# Side-chain replacements in a nanobody against a YetF domain

The nanobody covers a surface made mostly of β-strands on a YetF domain-containing protein from Bacillales. Aromatic and aliphatic side chains lie across this face, with charged and polar groups among them.

Target sequence: MPSKGVSVPVTLIRDGEVLWEEIIDMGFNESLLKSQLNTQNIIDYKDVFIAEWLQGDGLFLQLFKN

Starting nanobody: QVQLVESGGGLVQAGGSLRLSCAASGITLSTGVVGWYRQAPGKERELVAGIASYDGYTYYADSVKGRFTISRDNAKNTVYLQMNSLKPEDTAVYYCAANKRSRPIRNYWGQGTQVTVSS

Folding the sequences together gives this model.
Amino acid sequence: MPSKGVSVPVTLIRDGEVLWEEIIDMGFNESLLKSQLNTQNIIDYKDVFIAEWLQGDGLFLQLFKN
Amino acid sequence: QVQLVESGGGLVQAGGSLRLSCAASGITLSTGVVGWYRQAPGKERELVAGIASYDGYTYYADSVKGRFTISRDNAKNTVYLQMNSLKPEDTAVYYCAANKRSRPIRNYWGQGTQVTVSS
Repeated sequence: MPSKGVSVPVTLIRDGEVLWEEIIDMGFNESLLKSQLNTQNIIDYKDVFIAEWLQGDGLFLQLFKN
Repeated sequence: QVQLVESGGGLVQAGGSLRLSCAASGITLSTGVVGWYRQAPGKERELVAGIASYDGYTYYADSVKGRFTISRDNAKNTVYLQMNSLKPEDTAVYYCAANKRSRPIRNYWGQGTQVTVSS
């Protein structure tokens, strides 16, 4: 469980690169990350400008091409 | 009701400057990611500059680095794109995009503002 009392977005992908330390710190793994991206038809991390996770809201995504 | 309104486009000579604004209602820009995209005739709409979440991380496409600056005014719920040293290849319709956290994830777009750079 996060130790912070404030719900703050966590960046999971930035500039096409997965921030694996953040994934692990959240208790996520690659399988869960891929599952979340696949629901949005995203297969290649390099297409993602930003992916952010907010507890209670889920995944927030912007791509380099839209 | 989410609404994004771009303004500040127009016709400008090469070497000139424009400042685009994206004013938002129904969505808070300071807690999300805002992107300026552009679409030139015959091309895909592509990210030109972006500003991410509360830490202020910024991105610029290589073609605009050093010439364009994205900024955010949280009190006005507005994001800006300062465009300097404009070139004819910057000619495009410019859109701001923001998203509201939901399932499915939903991106909101403005109607766009035309920027035309003459040589």

All structures and binding changes here are computational predictions, and none is confirmed by measurement. Residues are numbered sequentially along each chain, not by an antibody scheme.

At the start, the binder's V33, L47 and Y59 lie against the target's F49, while its N99 and I105 meet the target's F60. Every replacement is in the binder, and each trial is compared with the baseline, the best design so far.

## Trial 1: Y59H

Should a variant with Y59H, in CDR2, bind better or worse than the baseline?

Result: Better, by prediction, and Y59H is carried forward. Histidine keeps tyrosine's packing against the target's F49 and F64 and adds a hydrogen bond to its D15. A compact polar ring plausibly suits this border between aromatic and acidic residues. Other contacts shift too: the target's E52 loses a salt bridge with binder R101 but gains contacts with binder V33 and S53.

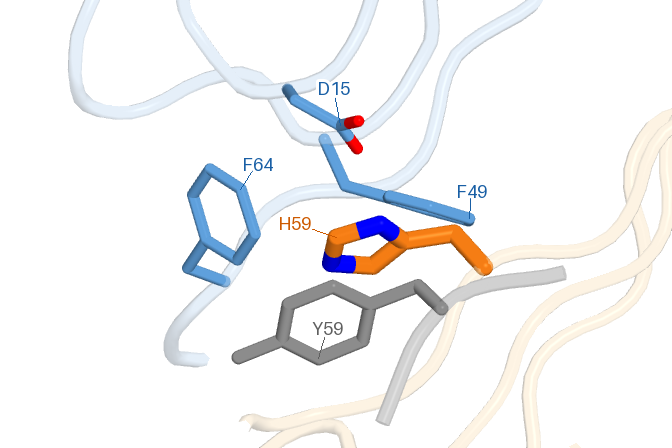
Y59H beside target D15, F49 and F64, with the old side chain gray, the new one orange and target residues blue. Each close-up shows one of several predicted models, with close polar atoms joined by dashes; the text follows the consensus of the predictions, so the two can differ.

## Trial 2: N107P

How does N107P, in CDR3, affect the thermodynamic favourability of binding?

Result: Predicted favourability goes up, and N107P joins the baseline. Asparagine hydrogen-bonds to the target's Q62, whereas proline packs against it. Binder I105 gains a backbone-to-backbone hydrogen bond with target L61, and binder R106 bonds to the backbone of target Q40, although contacts with target N66 are lost. Proline restricts its own backbone, so it may hold the loop in a shape that pairs with the target's strand.

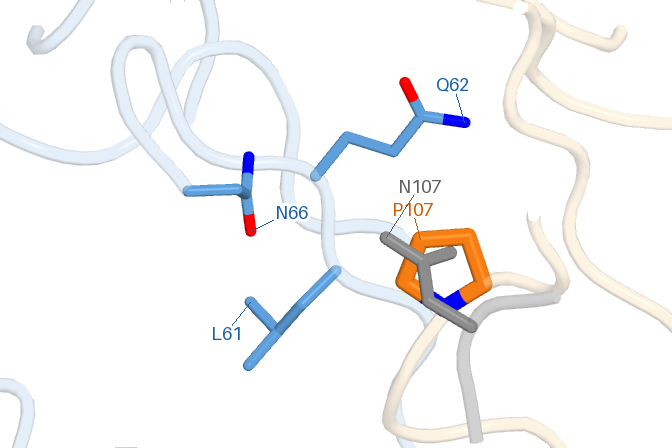
N107P with target L61, Q62 and N66.

## Trial 3: P107V

Would P107V be a gain or a loss for binding?

Result: A large predicted loss, so proline stays. Valine has no lasting contact with the target, and the bonds from binder I105 and R106 to target L61 and Q40 disappear. Since the two side chains are similar in size, this suggests that proline's ring matters for loop shape.

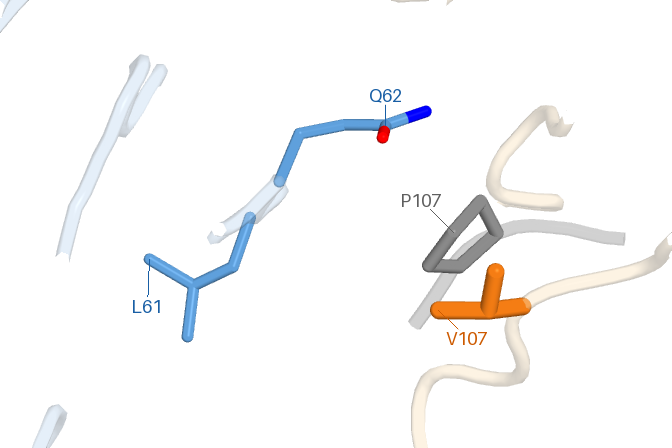
P107V with target L61 and Q62.

## Trial 4: R101L

Is binding diminished or enhanced by R101L, in CDR3?

Result: It is diminished in the model, and arginine is kept. Both side chains rest on the target's L54 and F60, so the contacts do not explain the difference. Arginine's charge may be useful near the target's acidic E52 and D57.

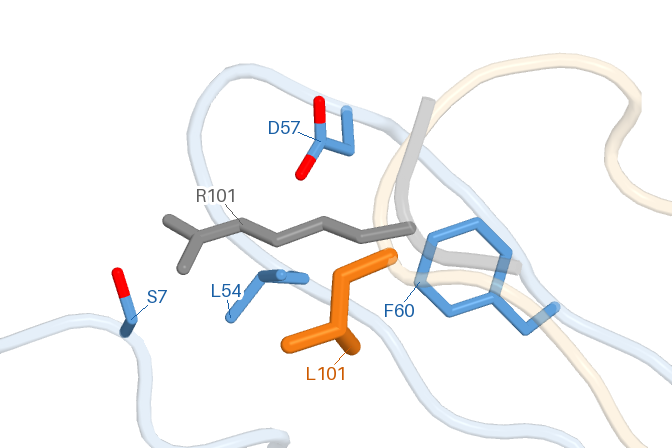
R101L with target S7, L54, D57 and F60.

## Trial 5: G50S

Would G50S, in CDR2, make a stronger or weaker binder?

Result: Far weaker, as computed, so glycine remains. Glycine only grazes the target's F49, and the serine variant cannot be placed on the target with confidence. There may be no room for a side chain here, but without a reliable structure that is uncertain.

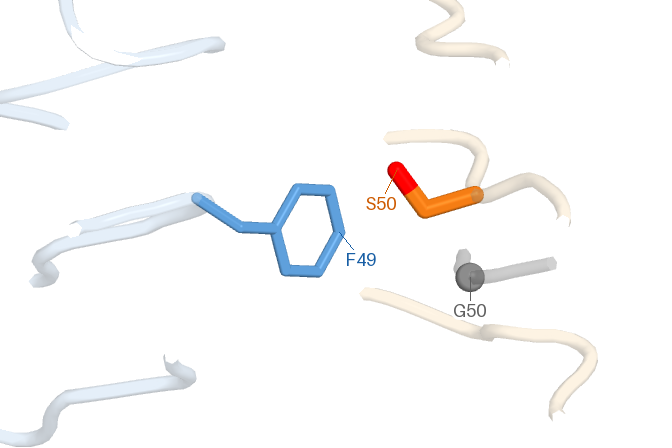
G50S with target F49.

## Trial 6: D55M

Is D55M, in CDR2, worth synthesizing for tighter binding?

Result: Probably not; predicted binding is about the same, and the baseline stands. Aspartate forms a salt bridge with the target's R14, while methionine makes no persistent contact. The bridge apparently contributes little, perhaps because water competes well for exposed charges.

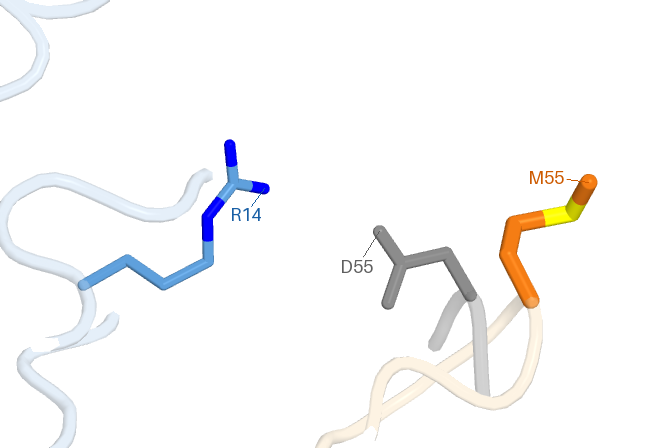
D55M with target R14.

## Trial 7: I105A

With I105A in CDR3, does the nanobody bind better or worse?

Result: Modelled binding improves, and I105A is adopted. Alanine gives up isoleucine's packing on the target's L61, yet keeps the backbone hydrogen bond to that residue and still touches target Q40. A small side chain may let the two backbones meet with less strain.

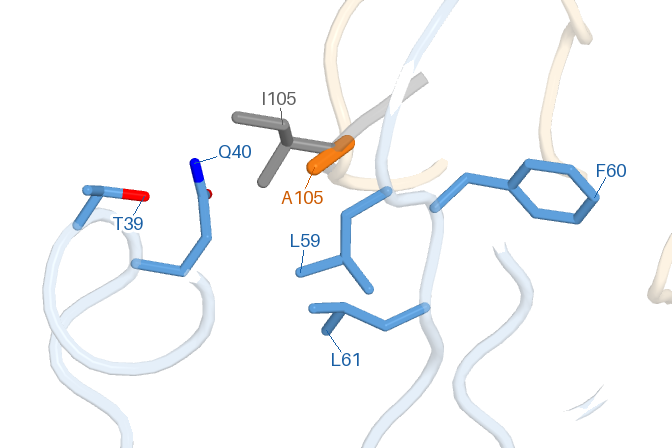
I105A with target T39, Q40, L59, F60 and L61.

## Trial 8: H59W

What does H59W do to the favourability of binding?

Result: The computed favourability goes down, so histidine is retained. Tryptophan preserves the hydrogen bond to target D15 and the packing on F49 and F64, and also presses against D15. However, binder S53, Y57 and A105 lose contacts with target E52, D15 and Q40, respectively. The larger ring probably displaces its neighbours, consistent with histidine also outperforming tyrosine.

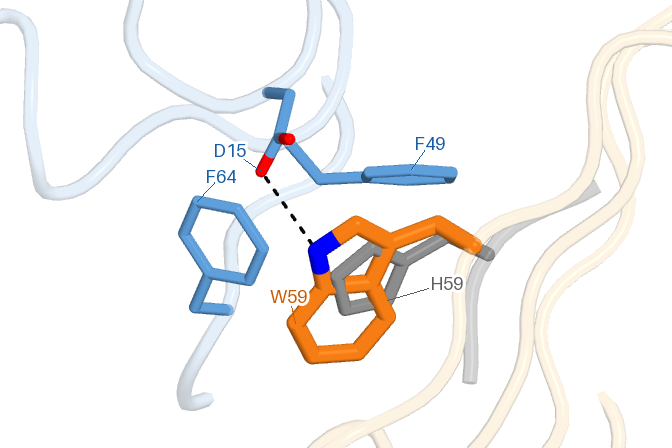
H59W with target D15, F49 and F64.

## Trial 9: R101K, S102G and P107Y

Do R101K, S102G and P107Y, all in CDR3, add up to a gain or a loss?

Result: The prediction is a large loss, and none is kept. Lysine still touches target L54 but lacks arginine's contacts with S7 and P9. Glycine forms a backbone hydrogen bond to target D57, which serine only brushes, and tyrosine adds a hydrogen bond to the packing on target Q62.

Meanwhile, binder N99 loses its bonds to target L61 and Q62, and binder A105 loses its backbone pairing with L61. This resembles the damage from P107V, but no single replacement can be blamed.

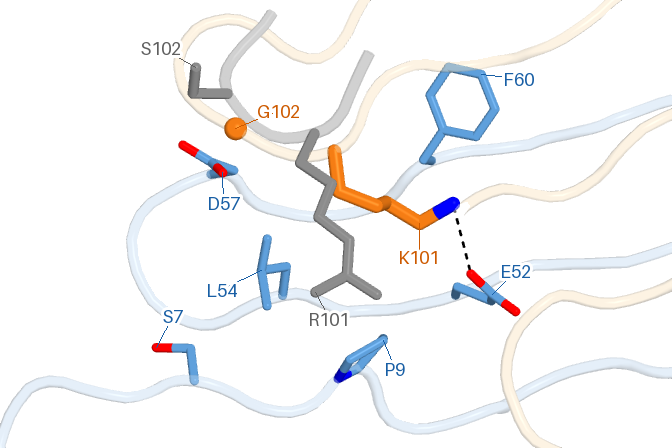
R101K and S102G with target S7, P9, E52, L54, D57 and F60.

## Trial 10: A97S

Does A97S, at the base of CDR3, enhance or diminish binding?

Result: Binding is expected to diminish, and alanine stays. Serine keeps alanine's backbone hydrogen bond to target Q62 and adds another through its hydroxyl, so the contacts alone do not account for the drop. Removing water from a hydroxyl can cost more than a new bond repays.

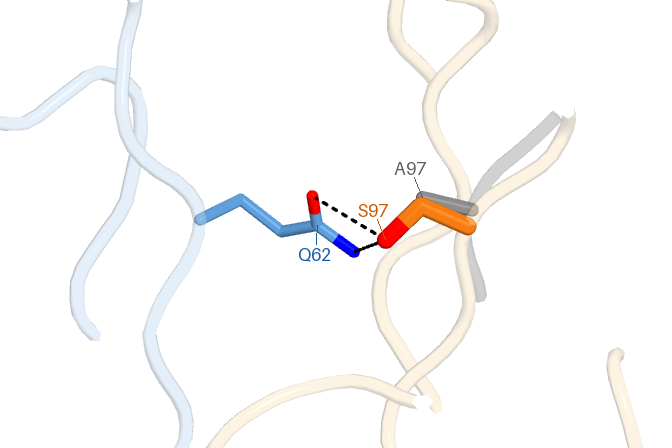
A97S with target Q62.

## Trial 11: A105T

Is the A105T variant a stronger or weaker binder?

Result: Weaker in the prediction, leaving alanine in place. Threonine still touches target Q40, but its backbone bonds to target L59 instead of L61. Threonine and isoleucine both branch next to the backbone, and both fare worse than alanine, which suggests a preference for little bulk here.

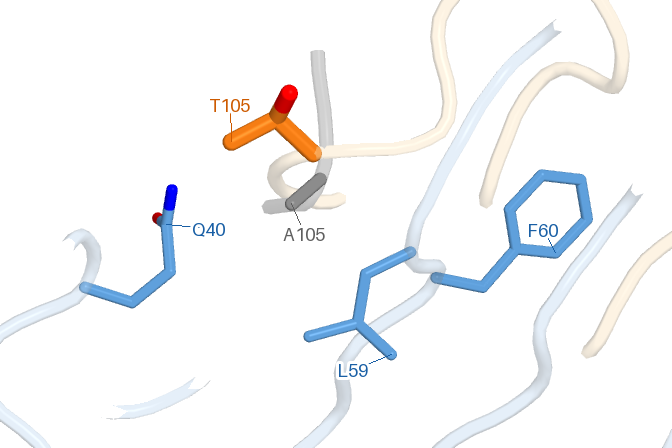
A105T with target Q40, L59 and F60.

## Trial 12: S53I, D55I and Y57H

If tighter binding is the goal, is it worth making S53I, D55I and Y57H together in CDR2?

Result: Likely yes; predicted binding improves, and all three enter the baseline. Binder I53 gives up serine's hydrogen bond to target E52 and finds no stable partner. Binder I55 trades the salt bridge with target R14 for packing on T11 and R14. Binder H57, like tyrosine, packs on target R14 and D15 and hydrogen-bonds to D15.

Nearby, binder A52 settles against target I50, and binder H59 loses its bond to target D15. Closer nonpolar packing may outweigh the lost polar contacts, but the credit belongs to the set.

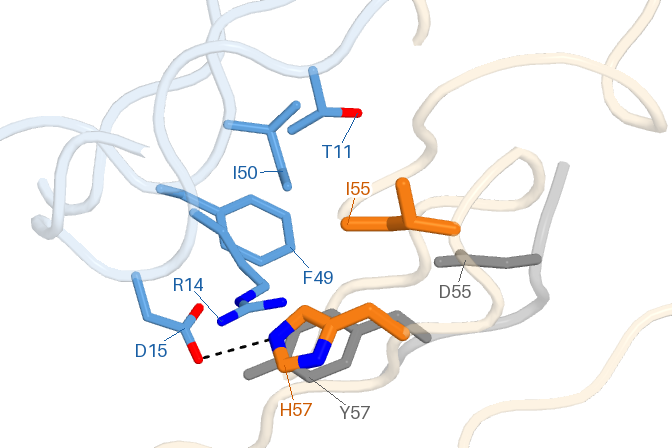
Y57H and D55I with target T11, R14, D15, F49 and I50.

## Trial 13: A97S

On the current baseline, does A97S bind better or worse?

Result: Worse; modelled binding drops again, and alanine is kept. This time serine loses the backbone bond to target Q62 and hardly reaches that residue. Binder V33 and P107 also lose contacts with Q62, and binder A105 loses its bond to target L61. Together, the two serine trials suggest that a hydroxyl fits poorly here, whether or not it finds a partner.

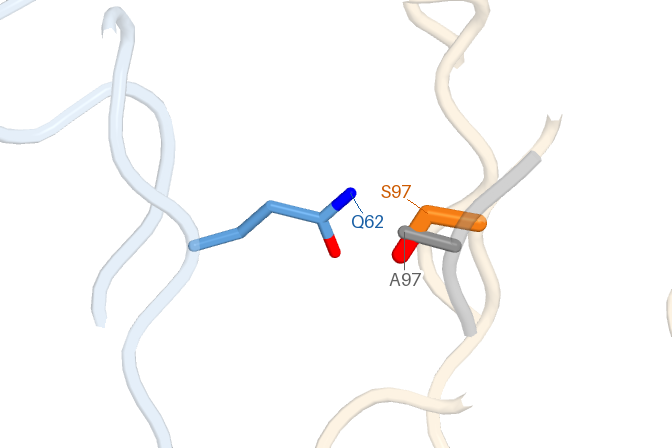
A97S with target Q62.

## Trial 14: A52E

How does the favourability of binding respond to A52E, in CDR2?

Result: It falls sharply in the model, so alanine remains. Glutamate keeps the packing on target I50 and adds a hydrogen bond to T11 and a salt bridge with R14. It also sits close to the target's own negatively charged E52, and binder I55 loses its packing on target T11 and R14. Repulsion and crowding probably outweigh the new bonds.

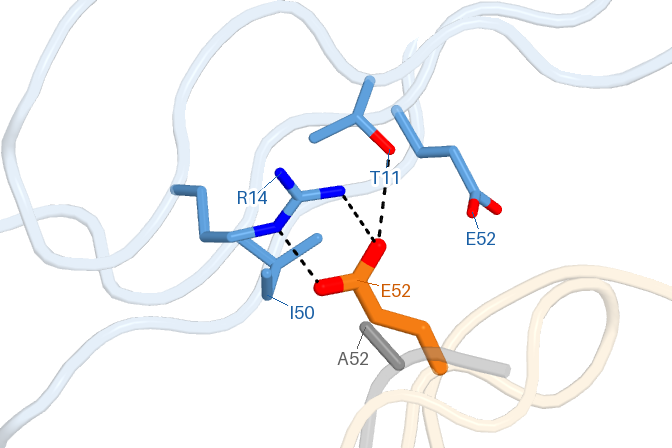
A52E with target T11, R14, I50 and E52.

## Trial 15: P107I

Does P107I bring a gain or a loss in binding?

Result: A computed loss, and proline is retained. Isoleucine packs on target F60 as well as Q62, and the loop picks up contacts with target G56 and D57. Yet the backbone bond from binder 105 to target L61 breaks, as it does in every variant that removes this proline. That pairing seems to be worth more than the added packing.

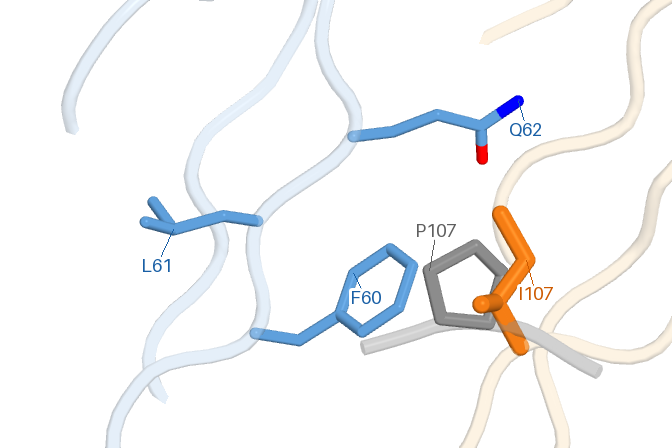
P107I with target F60, L61 and Q62.

## Trial 16: G50W

Is binding enhanced or diminished in the G50W variant?

Result: It is predicted to be greatly diminished, and glycine stays. As with serine, no trustworthy bound arrangement emerges. Since both a small and a large side chain fare badly, the close approach to target F49, or the local backbone shape, may require glycine.

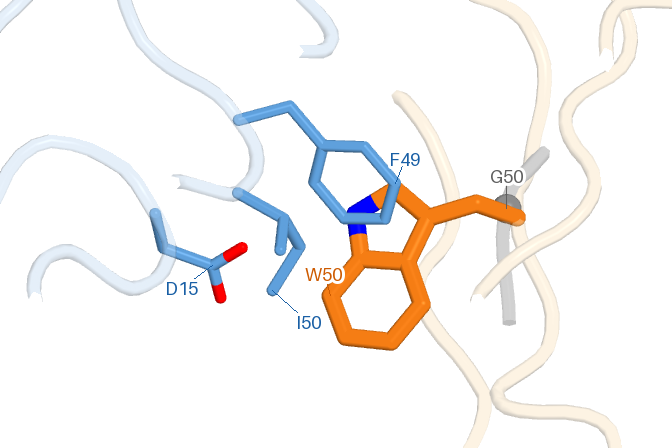
G50W laid onto the earlier design's pose, with target D15, F49 and I50.

## Trial 17: G35S

Would you call the binder stronger or weaker with G35S, in CDR1?

Result: Much weaker, by prediction, so the baseline is unchanged. Glycine lightly touches target Q62, while serine makes no lasting contact and the nanobody shifts on the target. Binder V33 and Y37 lose their hydrogen bonds to Q62, and Y37 also loses its bond to the backbone of target L63. New contacts with target P9 and E52 evidently do not compensate. Glycine probably leaves the space that Q62 needs.

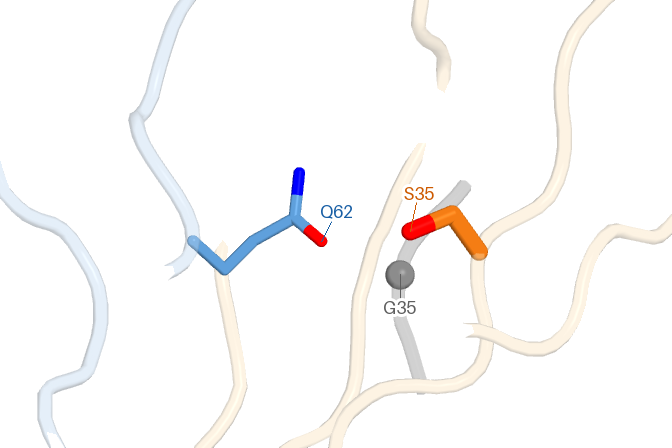
G35S with target Q62.

## The resulting design

The best design overall comes from trial 12 and carries S53I, D55I, Y57H, Y59H, I105A and N107P. It is predicted to bind far better than the starting nanobody, with a confidently modelled interface.

Final sequence: QVQLVESGGGLVQAGGSLRLSCAASGITLSTGVVGWYRQAPGKERELVAGIAIYIGHTHYADSVKGRFTISRDNAKNTVYLQMNSLKPEDTAVYYCAANKRSRPARPYWGQGTQVTVSS

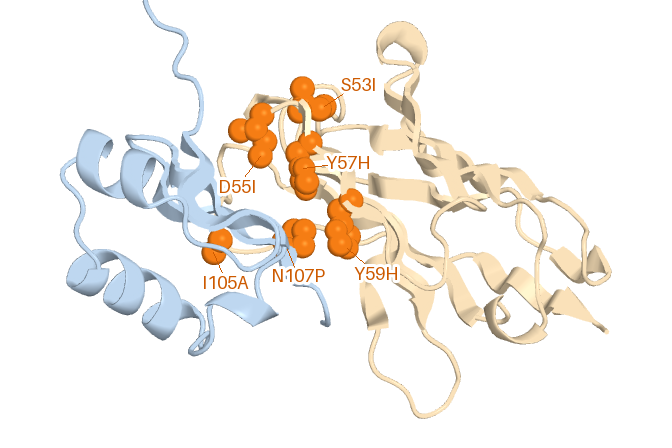
The whole final complex, with the target pale blue, the binder pale orange and side chains that differ from the start as orange spheres.

## What this target wants from a binder

The predictions favor close pairing with the target's backbone from L61 to N66, supplied by binder N99 and A105 and framework residues Y37, R45 and L47. Within CDR3, they prefer proline at 107, alanine at 105 and 97, and arginine at 101, beside target L54 and D57. Target Q62 is a hub, hydrogen-bonded by binder V33, Y37, A97 and N99.

The target's F49, I50 and F64 are covered by binder V33, L47, A52 and a compact histidine at 59. Near target T11, R14 and D15, isoleucine at 55 and histidine at 57 are favored as a set with isoleucine at 53, and the salt bridge to R14 appears dispensable.

The models argue against side chains at binder 35 and 50, a hydroxyl at 97, branching at 105, a large ring at 59 and negative charge at 52. An added contact tends not to pay when it disturbs the backbone pairing or the fit around the target's Q62.